# Editing a minibinder against a Vibrio MazG-like protein

A phenylalanine stands out from a helix of the target, a MazG-like family protein from Vibrio, and a 92-residue minibinder gathers side chains around it. Every structure and binding effect here is computed, not measured.

Target: MSEVIELNMANCKMARARAEIHMKSGVTDSLIAEMVSQDFKWGADRNLDPLYWNAILGEEVGEVSKAILENDPNLRNELIQVAAVAMQWVECIDRNSKGAA

Starting binder: MKNVVLRMIRYAPLISDEALEELIKLYVENGGGAEEFKKDLQEAWEEYYEENPDLSEEEIKLMEDVQELFEEAFEKVFGEEPPELPKKKPKQ

Predicted complex (target, then binder):
């Protein structure tokens, strides 16, 4: 494991603490990797209509329900996919609030 | 693939060094090479600074630390010298 990401002196202790928590769980590692994987599949910074975003999100939630019912060990990955879609939707909202695209 | 690399830059402070290496390997799996990554990385850093003109001096130092992480990850994945990355100064 590499050293904690270095910040300016005032922020170094907080950054190290956050990095150590992050490294133990691996949640943000998994999430960002999934978002990058989706970028390669479907393109980065997609500008989809809200109904389309919601349909994709609903599909992913359905996969979570299926994984639960089937005791599928892939449950964690299905949840990561839900989170990735939600983050991309928020990014889309934020991007479009800064300027028309 | 500049926009994919731009996402890596935006989120690099939140992931492990190993995860950053894996993202670069994923770039390679999707057809990218060392020279293309160098170009995409330089362009993505330029765009990052253009999109964030109001960075404080402290935030600029943070992003320079992130550049060092990319340079180290580049050397690990490609075995080559990393590109020189754009620097941002609070000159305005």
């Amino acid at each position: 494991m590499s050293e904690v990401i270095e910040l300016n002196m005032a922020n170094c202790k907080m950054a190290r603490a956050r990095a150590e928590i992050h490294m133990k769980s691996g949640v943000t590692d998994s999430l960002i990797a999934e978002m990058v994987s989706q970028d390669f599949k479907w393109g980065a910074d997609r500008n989809l209509d809200p109904l389309y975003w919601n349909a994709i999100l609903g599909e992913e939630v359905g996969e979570v329900s299926k994984a639960i019912l089937e005791n599928d060990p892939n449950l964690r990955n299905e949840l990561i996919q839900v989170a990735a879609v939600a983050m991309q939707w928020v990014e889309c909202i934020d991007r479009n609030s800064k300027g028309a695209a | 693939m500049k926009n994919v690399v731009l996402r890596m830059i935006r989120y690099a402070p939140l992931i492990s060094d190993e995860a950053l290496e894996e993202l670069i390997k994923l770039y390679v799996e999707n057809g990218g090479g060392a020279e293309e990554f160098k170009k995409d990385l330089q362009e993505a850093w330029e765009e990052y600074y253009e999109e964030n003109p109001d960075l404080s001096e402290e935030e600029i130092k943070l992003m320079e630390d992130v550049q060092e992480l990319f340079e180290e990850a580049f050397e690990k994945v490609f075995g080559e010298e990393p590109p020189e990355l754009p620097k941002k100064k609070p000159k305005q």

That phenylalanine, target F40, meets binder M1, V4, L26, Y27 and N30. The binder's first two helices also cover target I32, M35 and V36, while the loop between them holds target D29. Each mutant is made from the best design so far, the incumbent.

## R7W, L14Q, Y27W

Our calculations indicate that these edits strongly disfavor complex formation. Binder R7 originally forms salt bridges with target D39 and E91, L14 makes a backbone hydrogen bond to target T28, and Y27 rests on target F40. The mutant has no reliable placement. Tryptophan cannot replace arginine's charge, which may contribute.

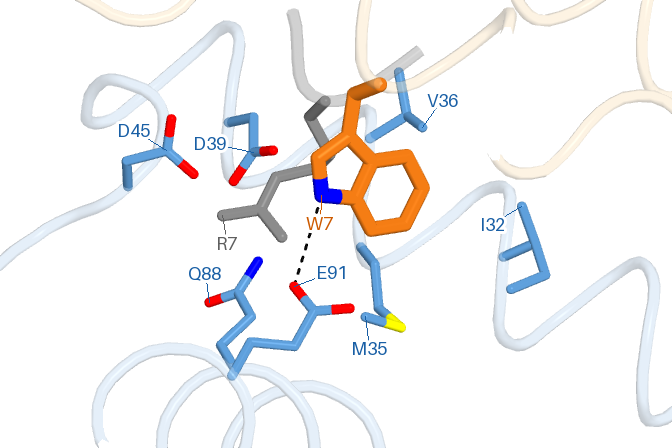
R7W near target D39 and E91, with the old side chain gray, the new one orange and target residues blue. Only one of the repeated predictions is pictured each time, with dashes for its possible hydrogen bonds; the discussion ignores those that don't recur across predictions.

## R7P, A12L, S16L

Benchmarked against the incumbent, this mutant ranks far lower for predicted binding. No dependable complex emerges. Proline removes binder R7's charge and probably distorts helix 1, while leucine lacks the hydroxyl that loop residue S16 offers target D29. Binder A12 has no lasting contact to lose.

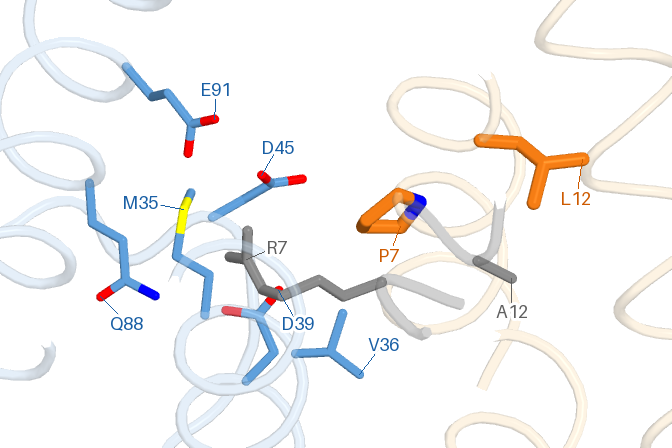
R7P and A12L, with target V36, D39 and E91.

## R10M, L14H, N30D

The way I see it, these edits are a large predicted loss for binding. The mutant's position is uncertain, but methionine cannot keep binder R10's salt bridge to target D45. N30D also brings charge to a position against target F40, and L14H alters the residue bonded to target T28.

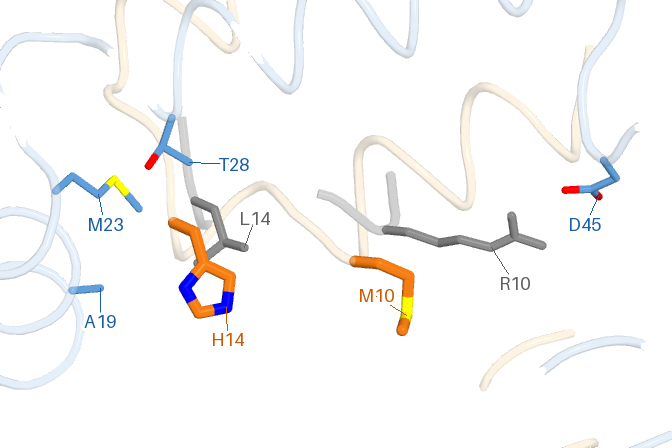
L14H and R10M, with target M23, T28 and D45.

## A12L, Y27R, L62F

For this mutant, we'd expect binding to be much weaker than the incumbent's. Among the edited positions, only binder Y27 steadily touches the target, at F40. Trading its ring for a charge may be costly, though without a trustworthy complex the cause stays open.

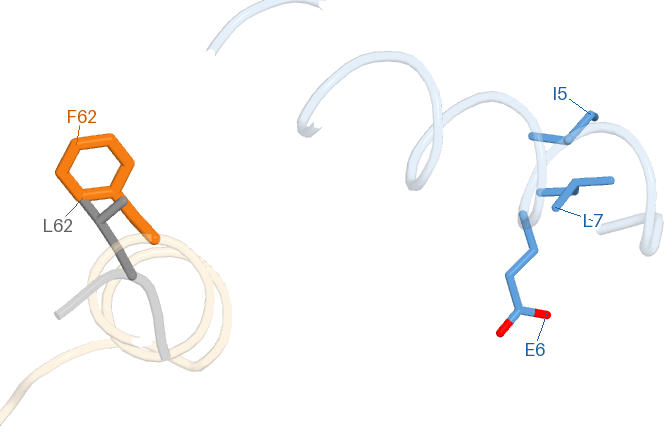
L62F, with target I5, E6 and L7.

## E36A

Carrying E36A, the binder is predicted to attach about as firmly as before. It shifts on the target, but neither side chain at this helix 3 position makes a stable contact. The edit is not kept.

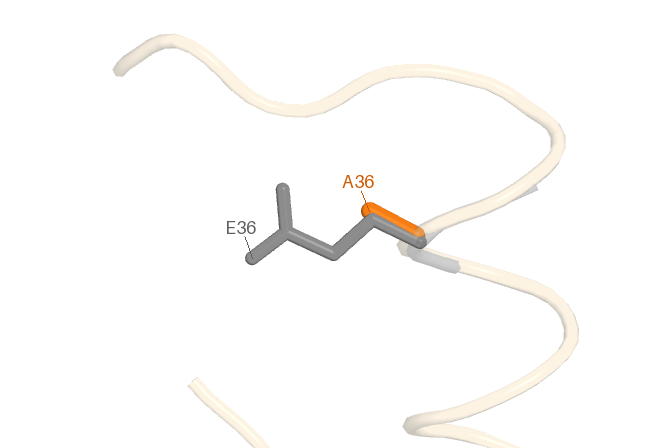
E36A, with the old binder laid onto the new pose and no target residue close enough to draw.

## L14F, S16T, L62V

Here is the call for these edits: predicted binding is flat. Despite a shifted pose, binder F14 keeps the backbone bond to target T28. T16 preserves serine's hydrogen bonds to target D29 and adds packing there, while binder position 62 stays unengaged. The starting design remains the incumbent.

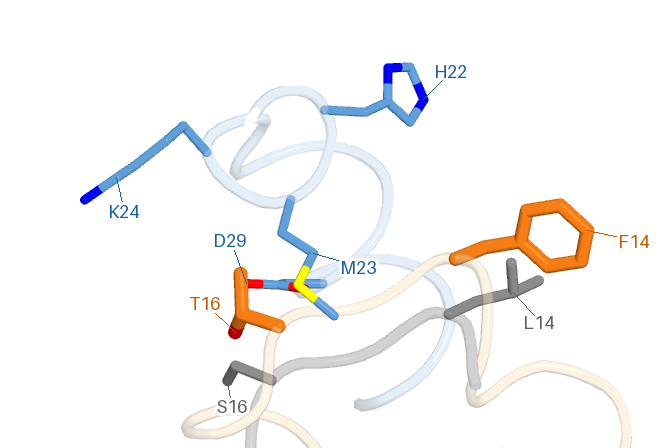
S16T and L14F, with target M23 and D29.

## V4P

Our calculations indicate that V4P favors complex formation. Proline lies against target D39 and F40 just as valine does, so the contacts alone do not explain the gain. Its ring may steady the start of helix 1, where proline is usually well tolerated. This mutant becomes the incumbent.

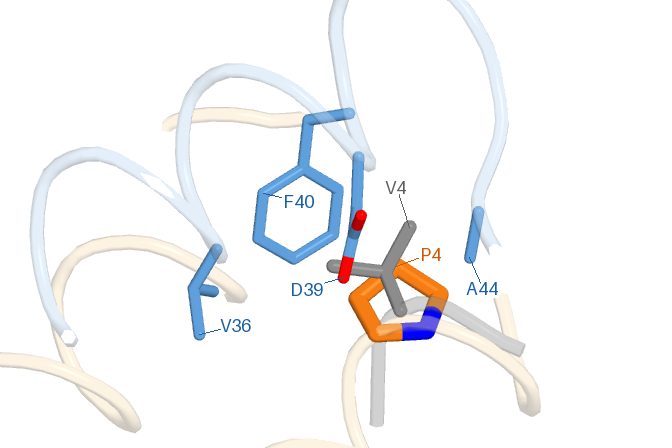
V4P, with target D39 and F40.

## Y11E, Y27L, N30M

Set against the incumbent, this mutant ranks far lower for computed binding. Binder Y11 touches target I32 and M87 and hydrogen-bonds to target E91. Glutamate keeps only the I32 packing and puts like charge near E91, a likely repulsion. Binder L27 and M30 still reach target F40, but the pose moves, and binder M1, L14 and L26 lose contacts.

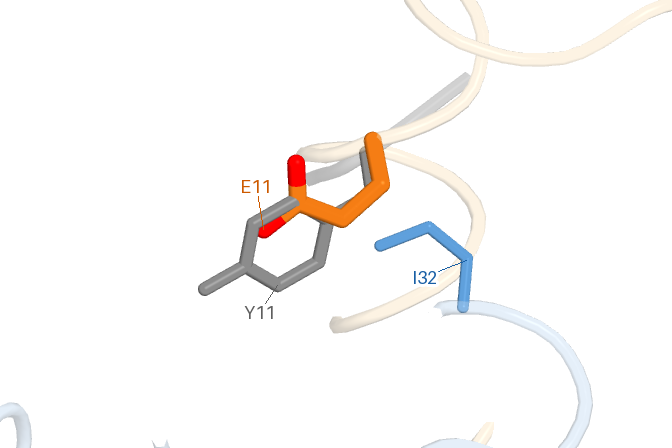
Y11E beside target I32, with the old binder laid onto the new pose.

## D65I

As I read it, D65I is a predicted loss for binding. The aspartate in binder helix 4 only grazes target C12, and isoleucine finds no steady partner. So small a change in contact explains little; a hydrophobic side chain may be unsuited to this spot.

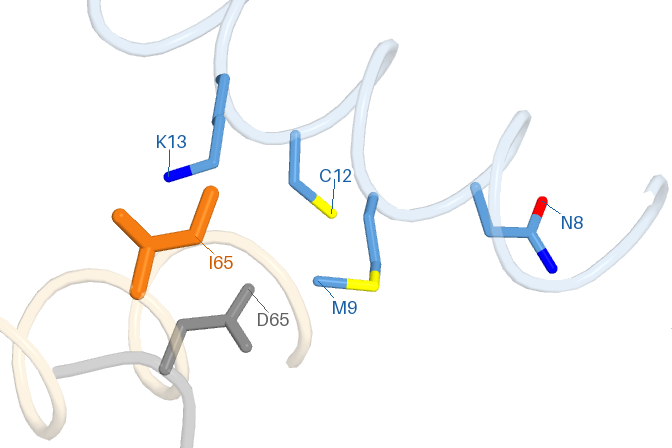
D65I, with target C12 and K13.

## I15L, I60L, D65I

With these edits, we'd expect far weaker binding than the incumbent's. Binder I15 fits against target D29 and I32, whereas leucine, branching farther out, retains only I32. Binder L60 makes no lasting contact, and I65 brushes target K13. Binder M1 leaves target F40 as K2 gains target A44 and D45. D65I, unfavorable alone, may share the blame.

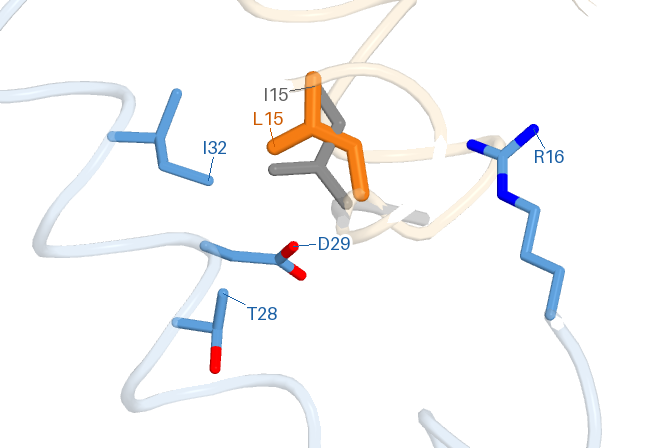
I15L, with target D29 and I32.

## S16T, E22N, L26M

Carrying these edits, the binder is predicted to attach more firmly. T16 keeps the hydrogen bonds to target D29 and, with its extra methyl, now nestles against target H22 and D29. Flexible M26 covers target V36, S37 and F40 as leucine does, while binder position 22 stays out of contact. No edit earns individual credit, and all three are carried forward.

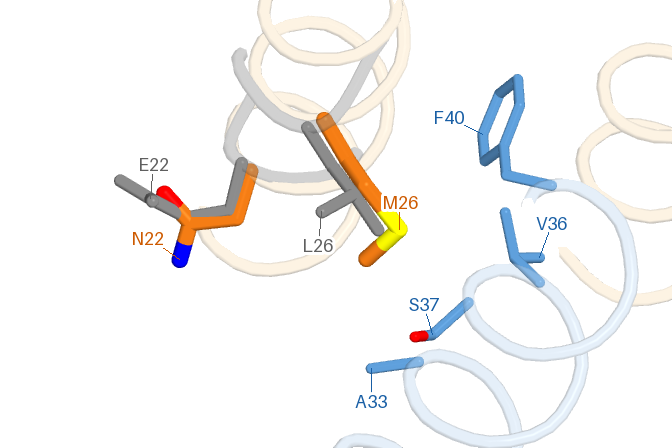
L26M and E22N, with target V36, S37 and F40.

## D65R

The call for D65R: predicted binding is flat. Faint contacts with target A10 and M14 disappear, as does binder L69's packing on target R18. Since arginine is tolerated and isoleucine is not, polarity may matter more here than the sign of the charge. The incumbent keeps D65.

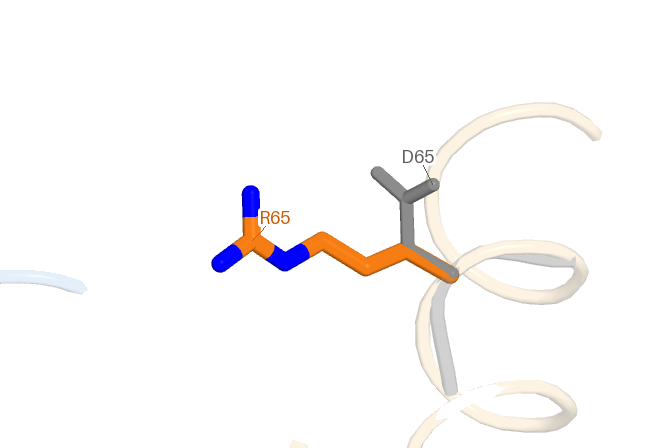
D65R, with the old binder overlaid on the new pose and no target residue within drawing range.

## N3G, W45F, L69A

Our calculations indicate that these edits together favor complex formation. The contacts do not show why. Binder N3's packing on target A44 becomes glycine's light touch on target D39 and A44, and binder position 45 remains unengaged. Target R18 loses both its packing with binder L69 and its salt bridge with binder D17. All three edits join the incumbent.

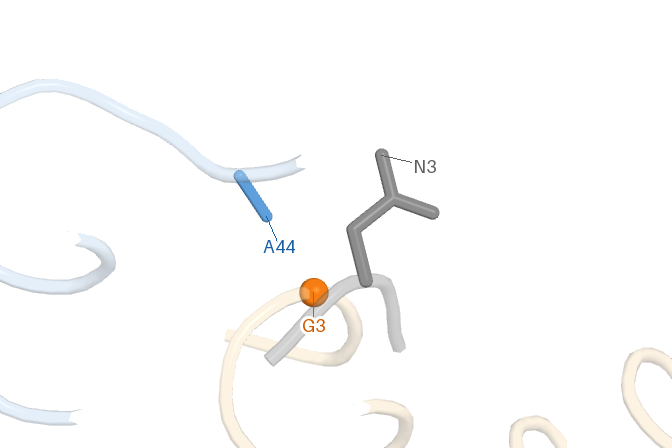
N3G, with target A44.

## K61E

Benchmarked against the incumbent, K61E ranks about equally for predicted binding. Neither side chain at this helix 4 position holds the target, which probably explains why reversing the charge matters little. The binder keeps K61.

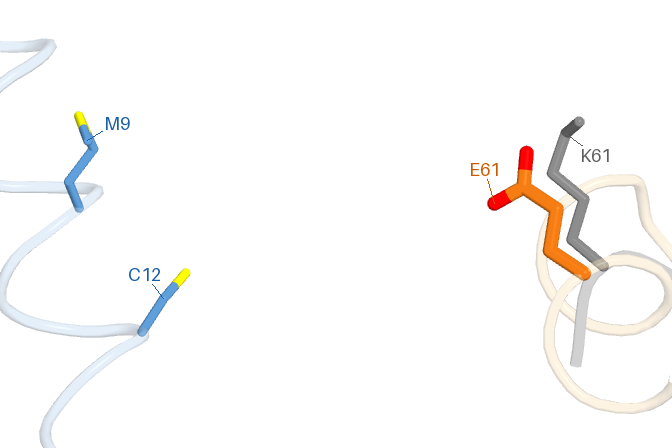
K61E, with target M9 and C12.

## P4V, L14F, T16S

The way I see it, this trio is a modelled loss for binding. Binder positions 4 and 14 keep their partners. S16 retains the hydrogen bonds but gives up threonine's packing on target M23 and D29. That loss and the removal of the favorable proline are both plausible causes.

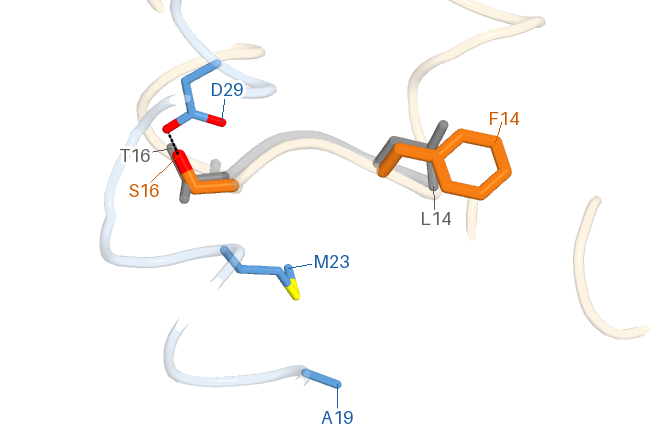
T16S and L14F, with target A19, M23 and D29.

## I15R, Y27V, E58K

For this mutant, we'd expect much weaker binding than the incumbent's. It cannot be placed with confidence. I15R puts a long, charged side chain where isoleucine fits target D29 and I32, Y27V removes a ring from beside target F40, and E58K reverses a charge near target M9 and C12. Any could contribute.

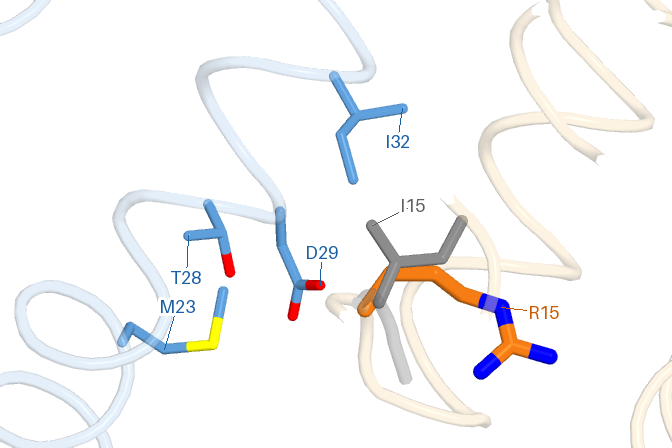
I15R, with target T28, D29 and I32.

## Y11M, L14F, M26L

Carrying these edits, the binder is expected to attach far less firmly. Binder M11 keeps target I32 but loses M35, M87 and the hydrogen bond to E91, suggesting that tyrosine's ring and hydroxyl matter. F14 trades the backbone bond to target T28 for packing on target M23, while L26 keeps methionine's partners. New contacts, including binder D65's salt bridge to target R16, do not compensate.

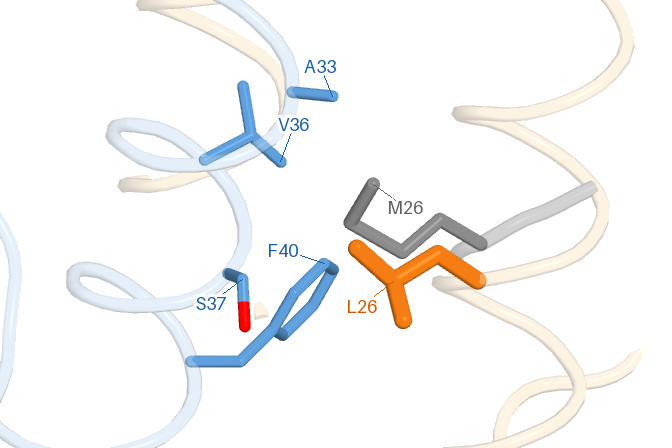
M26L, with target V36, S37 and F40.

## R10F, I15Q, E58D

Here is the call for this mutant: predicted binding is sharply down. Binder F10 forfeits the salt bridge to target D45 and finds no substitute. Q15 still meets target I32, but it and neighboring T16 stop packing against target D29. The shorter D58 loses marginal contact with target M9 and C12.

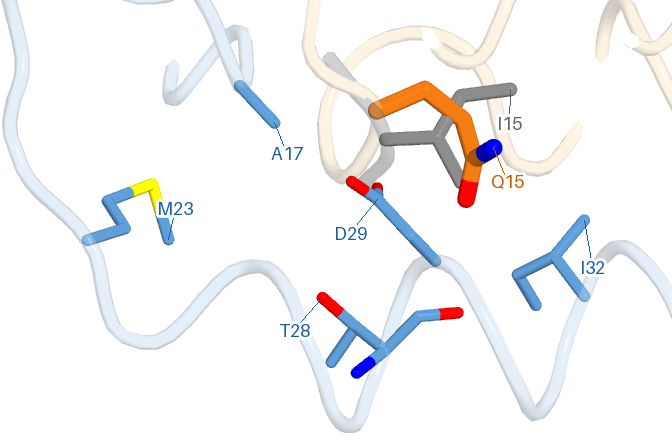
I15Q, with target T28, D29 and I32.

## I15L, M26E, Y27L

Our calculations indicate that these edits heavily disfavor complex formation. Binder L15 again loses target D29. E26 abandons target V36, S37 and F40, probably because a carboxylate suits that largely nonpolar patch poorly. In the shifted pose, binder L27 touches target V36 and F40, and binder L14 gains target I32. The incumbent stands.

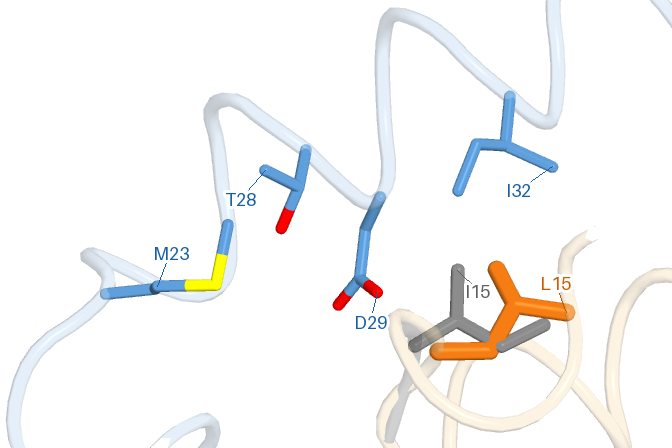
I15L, with target M23, D29 and I32.

## What this target wants

The best design carries N3G, V4P, S16T, E22N, L26M, W45F and L69A. It ranks far above the start for predicted binding, and its interface is modelled with confidence.

Final binder: MKGPVLRMIRYAPLITDEALENLIKMYVENGGGAEEFKKDLQEAFEEYYEENPDLSEEEIKLMEDVQEAFEEAFEKVFGEEPPELPKKKPKQ

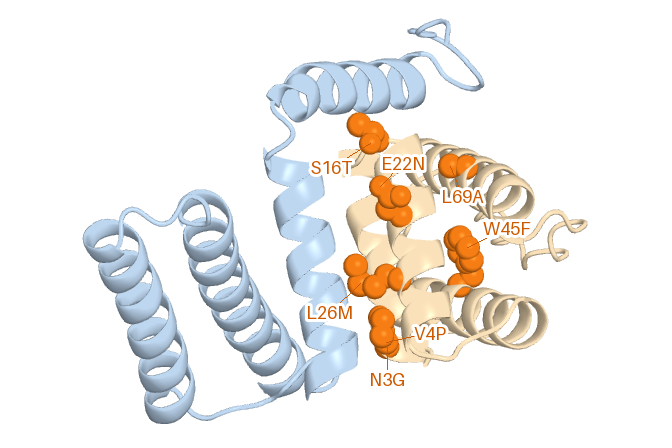
The whole final complex, target pale blue and binder pale orange, with side chains that differ from the start as orange spheres.

In binder helix 1, the predictions favor proline at position 4, the only gain isolated by a single edit. They also favor designs keeping R7 and R10 opposite target D39, E91 and D45, and Y11 spanning the nonpolar surface to target E91. In the binder's loop, they favor isoleucine at 15 and a small hydroxyl side chain at 16, probably threonine, against target D29. In helix 2, they favor uncharged packing from L23, M26, Y27 and N30 across the patch around target V36 and F40.

These preferences rest mostly on combined edits, so individual contributions are inferred. With that caution, the predictions argue against removing the binder's interface arginines or tyrosines, reshaping I15, placing charge against target F40, putting an acid beside target E91, or making binder position 65 hydrophobic.